How do you grip a patch that is partly oily and partly polar? This site on a bacterial glutaredoxin runs from a helix into a loop, placing a tyrosine and a methionine among charged side chains and exposed backbone. A binder has to cover the greasy surfaces while giving the polar groups partners to replace water.

Target sequence: MANIQIFGFKKCKNTRKAERFFSERGVSFQFVDLSQKSFSEGELKSIVSSCCDGDAENLLDKTTKAWEKSNLSYMRFDPFETIIEKPELIKTPVVRRGKRAFIGAEKGDLQSLIED

Starting binder, a 94-residue minibinder: DEDEDEDEEDEEEVRRLVAELKKEKDEEDQKELLLKAFENAVSKRELIRKFNIVANALKRLIELNPEEAEQYEQLLKDFPESYAKKYPDYFVAQ

In silico complex, binder last:
């Protein structure tokens, strides 16, 4: 049975909301702190396939100061490689179990990971 | 580590360029300063680094100098276009 993984940052409110959702229901999960480590290629490929329509650019949060400071809007870049190198550029949290992944902390999405 | 040292050097270079652009009020001389920032770039990494220094200096000038912002905003529109024309493999026109 695959574990639930929450990828995000301790300061992100929605990351904390996802953690509380599972804790309150007695469901174990692994928190992956993206400030300390990044995705493996396999993890990111699965996430992008599941919740980004196969396009890693859809995982980027282009509304943040980190995105603005990156100047990537002026550049030709590979979104997949960029996310592995700079995970602070993504929408958080990413909540994953097996082949299923969601971006954000919507209760319906999170509940579906419990109801396998 | 190396990324932290490079970020500090880049920030110092941003501050230096900000100071130079504030001293130089002639638009043509400002464009010359920006062109000199790209001289001798020999790699993609150096081109990106120099682009970031210039873009970040202009953004800082706009933020801190609202009375003069129009001039720096025009430079920020023109400068990326010049880069995209010269290095189309690495930069895109807006």
């Amino acid at each position: 049975m695959a574990n639930i993984q929450i990828f995000g940052f301790k300061k992100c409110k929605n990351t904390r909301k996802a953690e509380r959702f599972f804790s309150e229901r007695g469901v174990s999960f692994q928190f992956v702190d993206l400030s300390q480590k990044s995705f493996s290629e396999g993890e990111l490929k699965s996430i992008v396939s599941s919740c980004c329509d196969g396009d890693a650019e859809n995982l980027l949060d282009k509304t943040t100061k980190a995105w603005e400071k990156s100047n990537l809007s002026y550049m030709r870049f590979d979104p997949f490689e960029t996310i592995i190198e700079k995970p602070e550029l993504i929408k958080t949290p990413v909540v994953r179990r097996g082949k299923r992944a969601f971006i954000g902390a919507e209760k319906g999405d999170l509940q579906s990971l419990i109801e396998d | 580590d190396e990324d932290e040292d490079e970020d500090e050097e880049d920030e110092e270079e941003v501050r230096r360029l900000v100071a130079e652009l504030k001293k130089e009020k002639d638009e043509e001389d400002q464009k010359e300063l920006l062109l000199k920032a790209f001289e001798n770039a020999v790699s993609k990494r150096e081109l990106i680094r120099k682009f970031n220094i210039v873009a970040n200096a202009l953004k800082r000038l706009i933020e801190l100098n609202p009375e003069e912002a129009e001039q720096y905003e025009q430079l920020l529109k023109d400068f990326p276009e010049s880069y995209a024309k010269k290095y189309p493999d690495y930069f895109v026109a807006q």

All structures and effects described here come from computation, and none from experiment.

At the start, the binder's third helix meets the target's Asn71 with Asn52, Asn56 and Lys59, and its Met75 with Ile48 and Phe51. The binder's tail follows the target from Ser73 to Arg76. Each step is compared with the reference, the best design so far, beginning with this one.

## Step 1: Tail aromatics

What does Y90M + F91L do?

Prediction: The pair is expected to reduce affinity sharply. In the reference, the binder's Tyr90 forms a backbone hydrogen bond with the target's Arg76, and Phe91 rests on the target's Met75. The variant has no reliable pose. The rings may help shape the tail, but their roles cannot be separated.

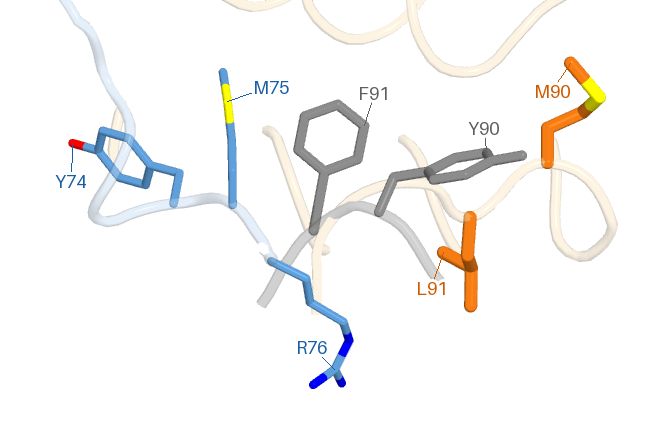
Y90M + F91L overlaid on the reference pose near the target's Tyr74, Met75 and Arg76, with old side chains gray, new ones orange and target residues blue. In every panel, a dashed line is a polar contact in that particular model; only those that persist from model to model count as bonds in the text.

## Step 2: Two phenylalanines

How does F51M + F91L fare?

Prediction: It is strongly disfavored by the calculation. The binder's Phe51 lies against the target's Asn71, Tyr74 and Met75, sharing the methionine with Phe91. With both replaced, the binder cannot be placed confidently, suggesting that oily character alone is not enough.

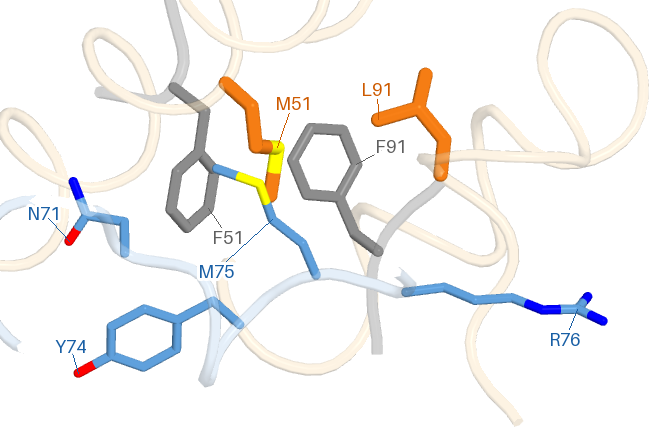
F51M + F91L near the target's Asn71, Tyr74, Met75 and Arg76.

## Step 3: Positions 51 and 90

What follows from F51D + Y90V?

Prediction: The predicted effect is strongly negative, and no dependable pose emerges. Aspartate puts a charge where the binder's Phe51 covered the target's Tyr74 and Met75, which is probably costly. Losing the Tyr90 ring could also contribute.

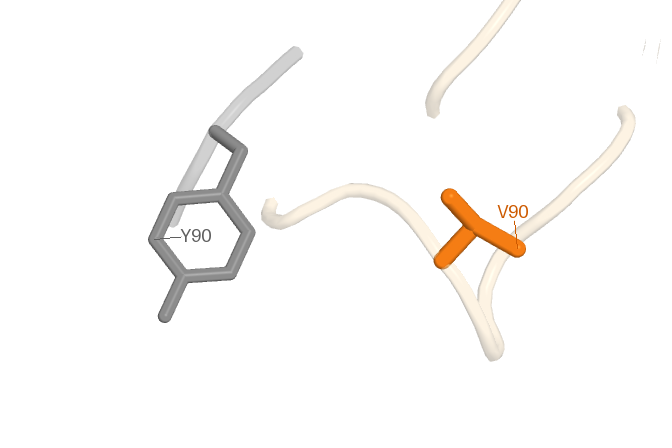
Y90V overlaid on the reference pose, with no target residue close enough to draw.

## Step 4: Threonine and glycine

What about A55T + V92G?

Prediction: Affinity is expected to fall steeply. The binder's Ala55 only grazes the target's Asn71, but Val92 bonds to the Tyr74 backbone and nestles against Tyr74, Met75 and Arg76. Glycine offers no side chain and more flexibility, which, along with the bulkier threonine, may explain why the pose becomes uncertain.

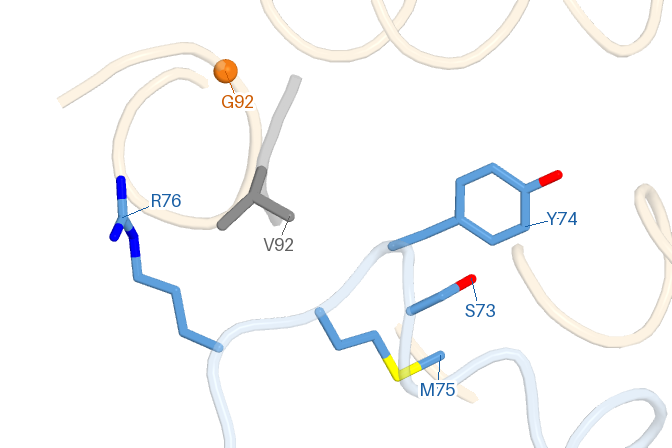
V92G overlaid on the reference pose beside the target's Ser73 through Arg76.

## Step 5: Two glutamines

How does the tail respond to D89Q + Y90Q?

Prediction: The calculation strongly disfavors it, again without a trustworthy pose. The binder's Asp89 only brushes the target's Arg76. Glutamine could in principle keep Tyr90's backbone bond to that residue, so the ring may matter for positioning the tail.

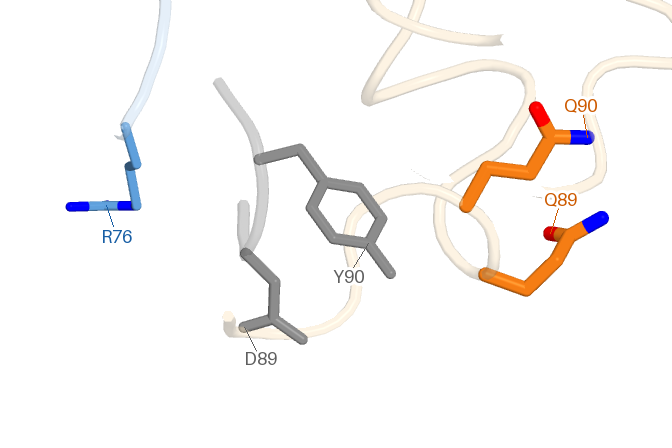
D89Q + Y90Q overlaid on the reference pose near the target's Arg76.

## Step 6: Amides to rings

What happens with N56Y + Q94W?

Prediction: A large drop in affinity is expected. The binder's Asn56 hydrogen-bonds to the target's Asn71, while Gln94 bonds to the Ser73 backbone and leans on Tyr74. No convincing pose remains, perhaps because large rings fit these polar spots poorly.

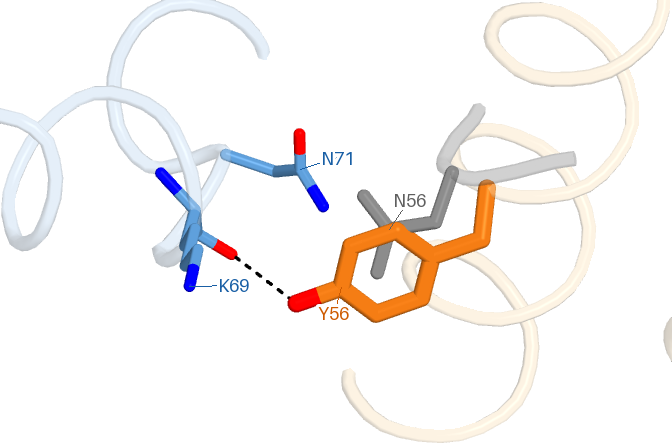
N56Y near the target's Lys69 and Asn71.

## Step 7: Arginine and aspartate

What is the effect of R49K + D89Q?

Prediction: The pair is expected to enhance affinity, and becomes the reference. The binder's position 49 makes no lasting contact either way, and 89 still just skims the target's Arg76. The gains appear elsewhere: the binder's Asn56 bonds to the target's Lys69 backbone, and Lys59 settles against Glu68. A subtle repositioning is plausible. Since D89Q is tolerated here, Y90Q looks the likelier problem in step 5.

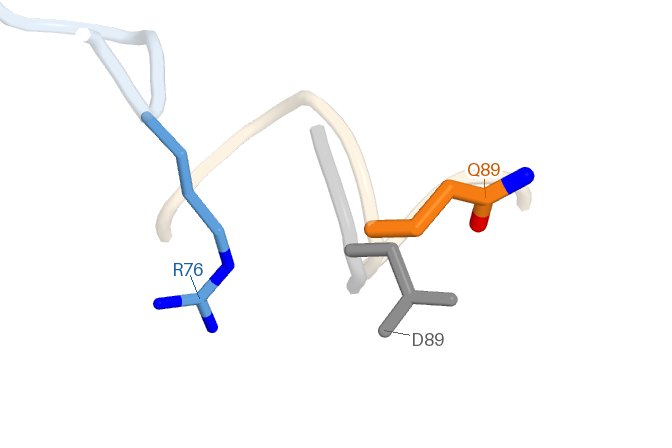
D89Q beside the target's Arg76.

## Step 8: Two lysines

Where does N52K + R60K lead?

Prediction: The predicted effect is negative. Position 60 stays off the target, while Lys52 loses asparagine's hydrogen bond to the target's Asn71. The binder's Phe51 also slips off Asn71, and Asn56 releases Lys69. A short amide seems to suit this spot better.

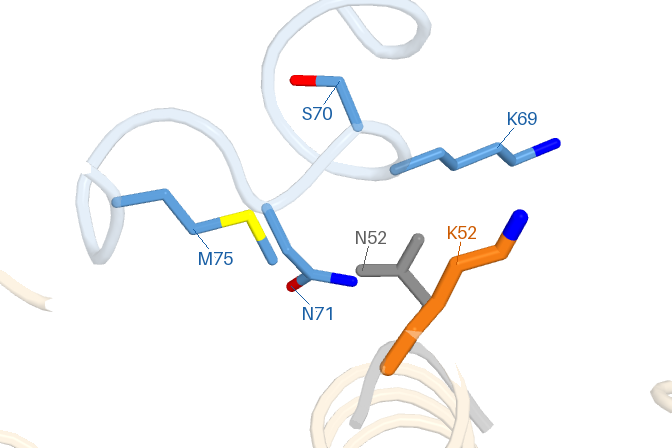
N52K near the target's Lys69, Ser70, Asn71 and Met75.

## Step 9: Two alanines

What does V18A + P80A bring?

Prediction: It is favored by the calculation and carried forward. The binder's position 18 has no steady target contact, and Ala80 sits against the target's Tyr74 as proline did. The contacts do not explain the gain, though alanine generally suits helices like these.

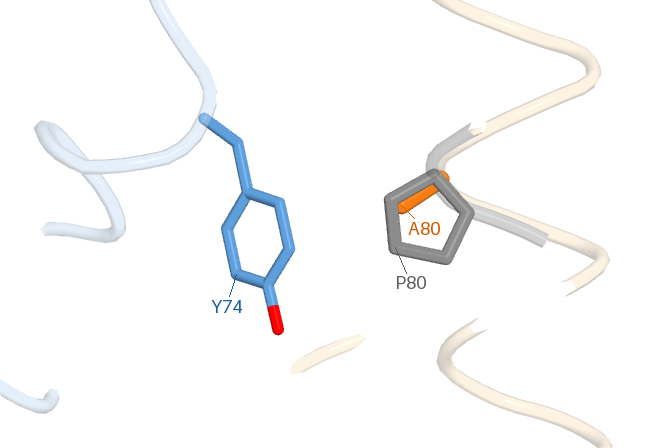
P80A beside the target's Tyr74.

## Step 10: Tyrosine and glycine

How about N52Y + Q89G?

Prediction: These changes are expected to reduce affinity. Tyr52 gives up the hydrogen bond to the target's Asn71, merely brushing it and Lys69, while position 89 stays marginal. The binder's Gln94 gains a bond to the target's Ser73, but Ile48, Phe51 and Val92 all lose hold of Met75, a likely cost.

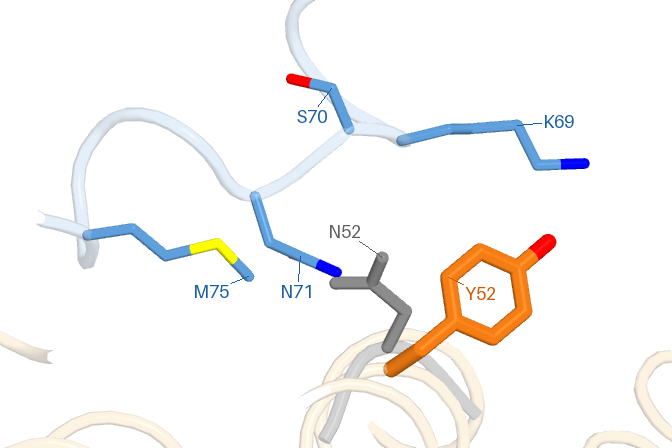
N52Y near the target's Lys69, Ser70, Asn71 and Met75.

## Step 11: Light contacts

What comes of A55N + Q89L?

Prediction: The predicted effect is large and negative. The binder's Asn55 grazes the target's Tyr74 as well as Asn71, and Leu89 remains at the edge of Arg76. Such faint contacts leave the result unexplained, although position 55 may have little room.

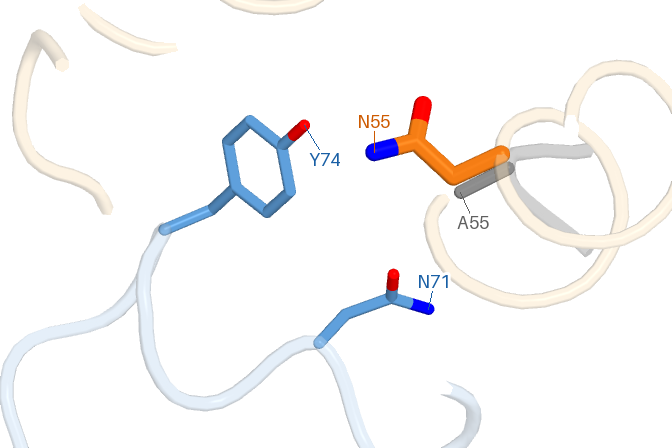
A55N near the target's Asn71 and Tyr74.

## Step 12: The tail's tip

What does V92A + Q94D do?

Prediction: The calculation disfavors it. Ala92 keeps the backbone bond to the target's Tyr74 and the contact with Arg76, but no longer packs against Tyr74 or Met75. Asp94 loses both Tyr74 and the bond to the Ser73 backbone. Both side chains are probably too short.

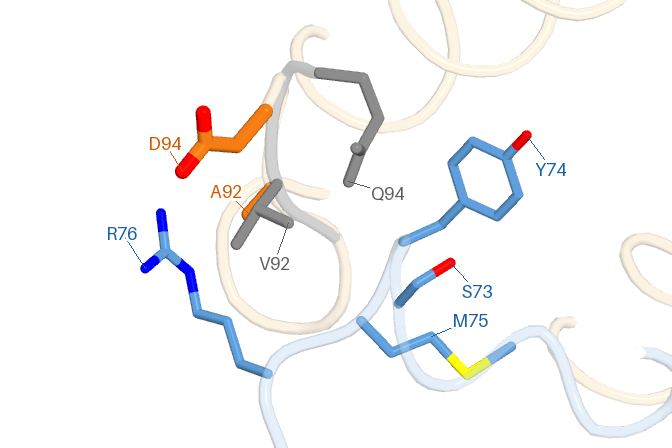
V92A + Q94D beside the target's Ser73 through Arg76.

## Step 13: Arginine and alanine

How does I48R + Y83A compare?

Prediction: The pair is expected to enhance affinity, giving a new reference. Like isoleucine, the binder's Arg48 lies against the target's Met75, and it adds a hydrogen bond to the Arg76 backbone. Its greasy stem and polar tip plausibly serve both needs. Position 83 has no steady contact, but an indirect contribution remains possible.

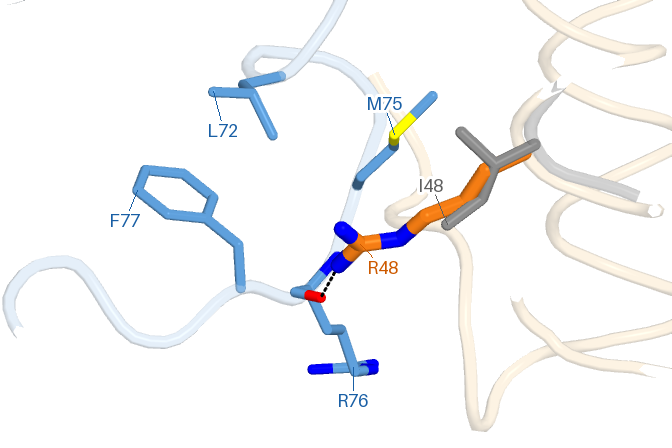
I48R near the target's Leu72, Met75, Arg76 and Phe77.

## Step 14: Charges

What happens with E11Q + K59D?

Prediction: Affinity is expected to decline. In the reference, the binder's Glu11 forms a salt bridge with the target's Lys69, while Lys59 forms one with Glu68 and hydrogen-bonds to its backbone and to Asn71. All of these vanish, along with the binder's Asn56 bond to Lys69 and Val92 contact with Met75. Aspartate may also repel Glu68.

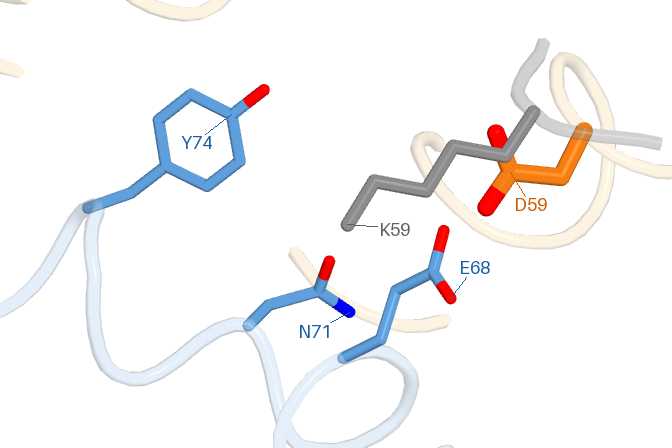
K59D near the target's Glu68, Asn71 and Tyr74.

## Step 15: Tyrosine and leucine

What is the outcome of K59Y + Q71L?

Prediction: The predicted effect is negative. The binder's own position 71 stays clear of the target. Tyr59 keeps a hydrogen bond to the target's Asn71 but abandons Glu68, and the binder's Asn56 loses its bonds to Lys69 and Asn71.

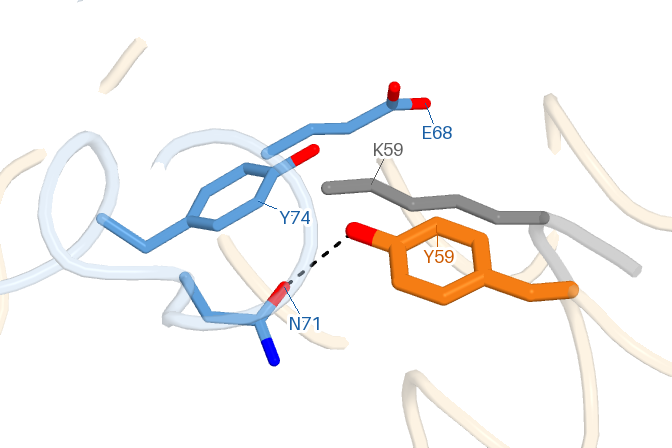
K59Y near the target's Glu68, Asn71 and Tyr74.

## Step 16: Tyrosine and proline

And K59Y + A93P?

Prediction: This pairing is also disfavored by the calculation. The binder's Pro93 adds only a glancing contact with the target's Arg76, while Tyr59 and Asn56 show the same losses as before. The repetition points to K59Y as the likely cause.

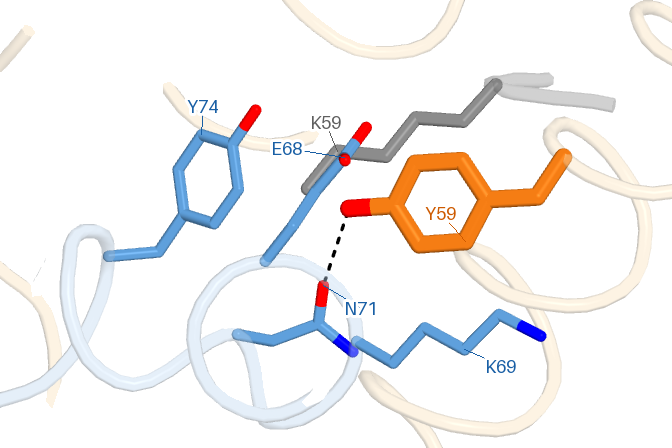
K59Y near the target's Glu68, Lys69, Asn71 and Tyr74.

## What this target wants

The best design comes from step 13 and carries V18A + I48R + R49K + P80A + Y83A + D89Q. It has a confidently modelled interface and is predicted to bind much better than the start.

Final binder: DEDEDEDEEDEEEVRRLAAELKKEKDEEDQKELLLKAFENAVSKRELRKKFNIVANALKRLIELNPEEAEQYEQLLKDFAESAAKKYPQYFVAQ

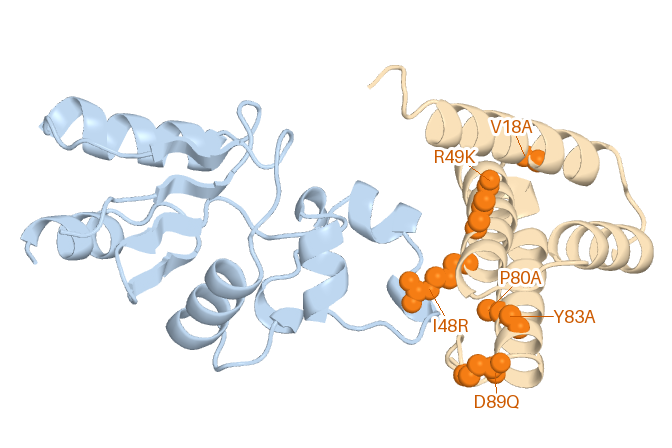
The final complex, with the target pale blue, the binder pale orange and side chains that differ from the start as orange spheres.

Because changes came in pairs, individual preferences are inferences. Around the target's Tyr74 and Met75, the predictions favor hydrophobic cover from the binder's Phe51, Phe91 and Val92, with alanine sufficient at 80 and Arg48 combining packing with a backbone bond. Around the target's Glu68, Lys69 and Asn71, they favor short amides at binder positions 52 and 56, a long positive side chain at 59 and probably an acid at 11. In the tail, they favor keeping Tyr90 and Gln94, and the backbone bonds from positions 88, 90 and 92.

The predictions argue against removing the rings at 51, 90 and 91, shrinking Val92, enlarging Ala55, or putting bulky aromatics in place of the polar residues around the target's Asn71.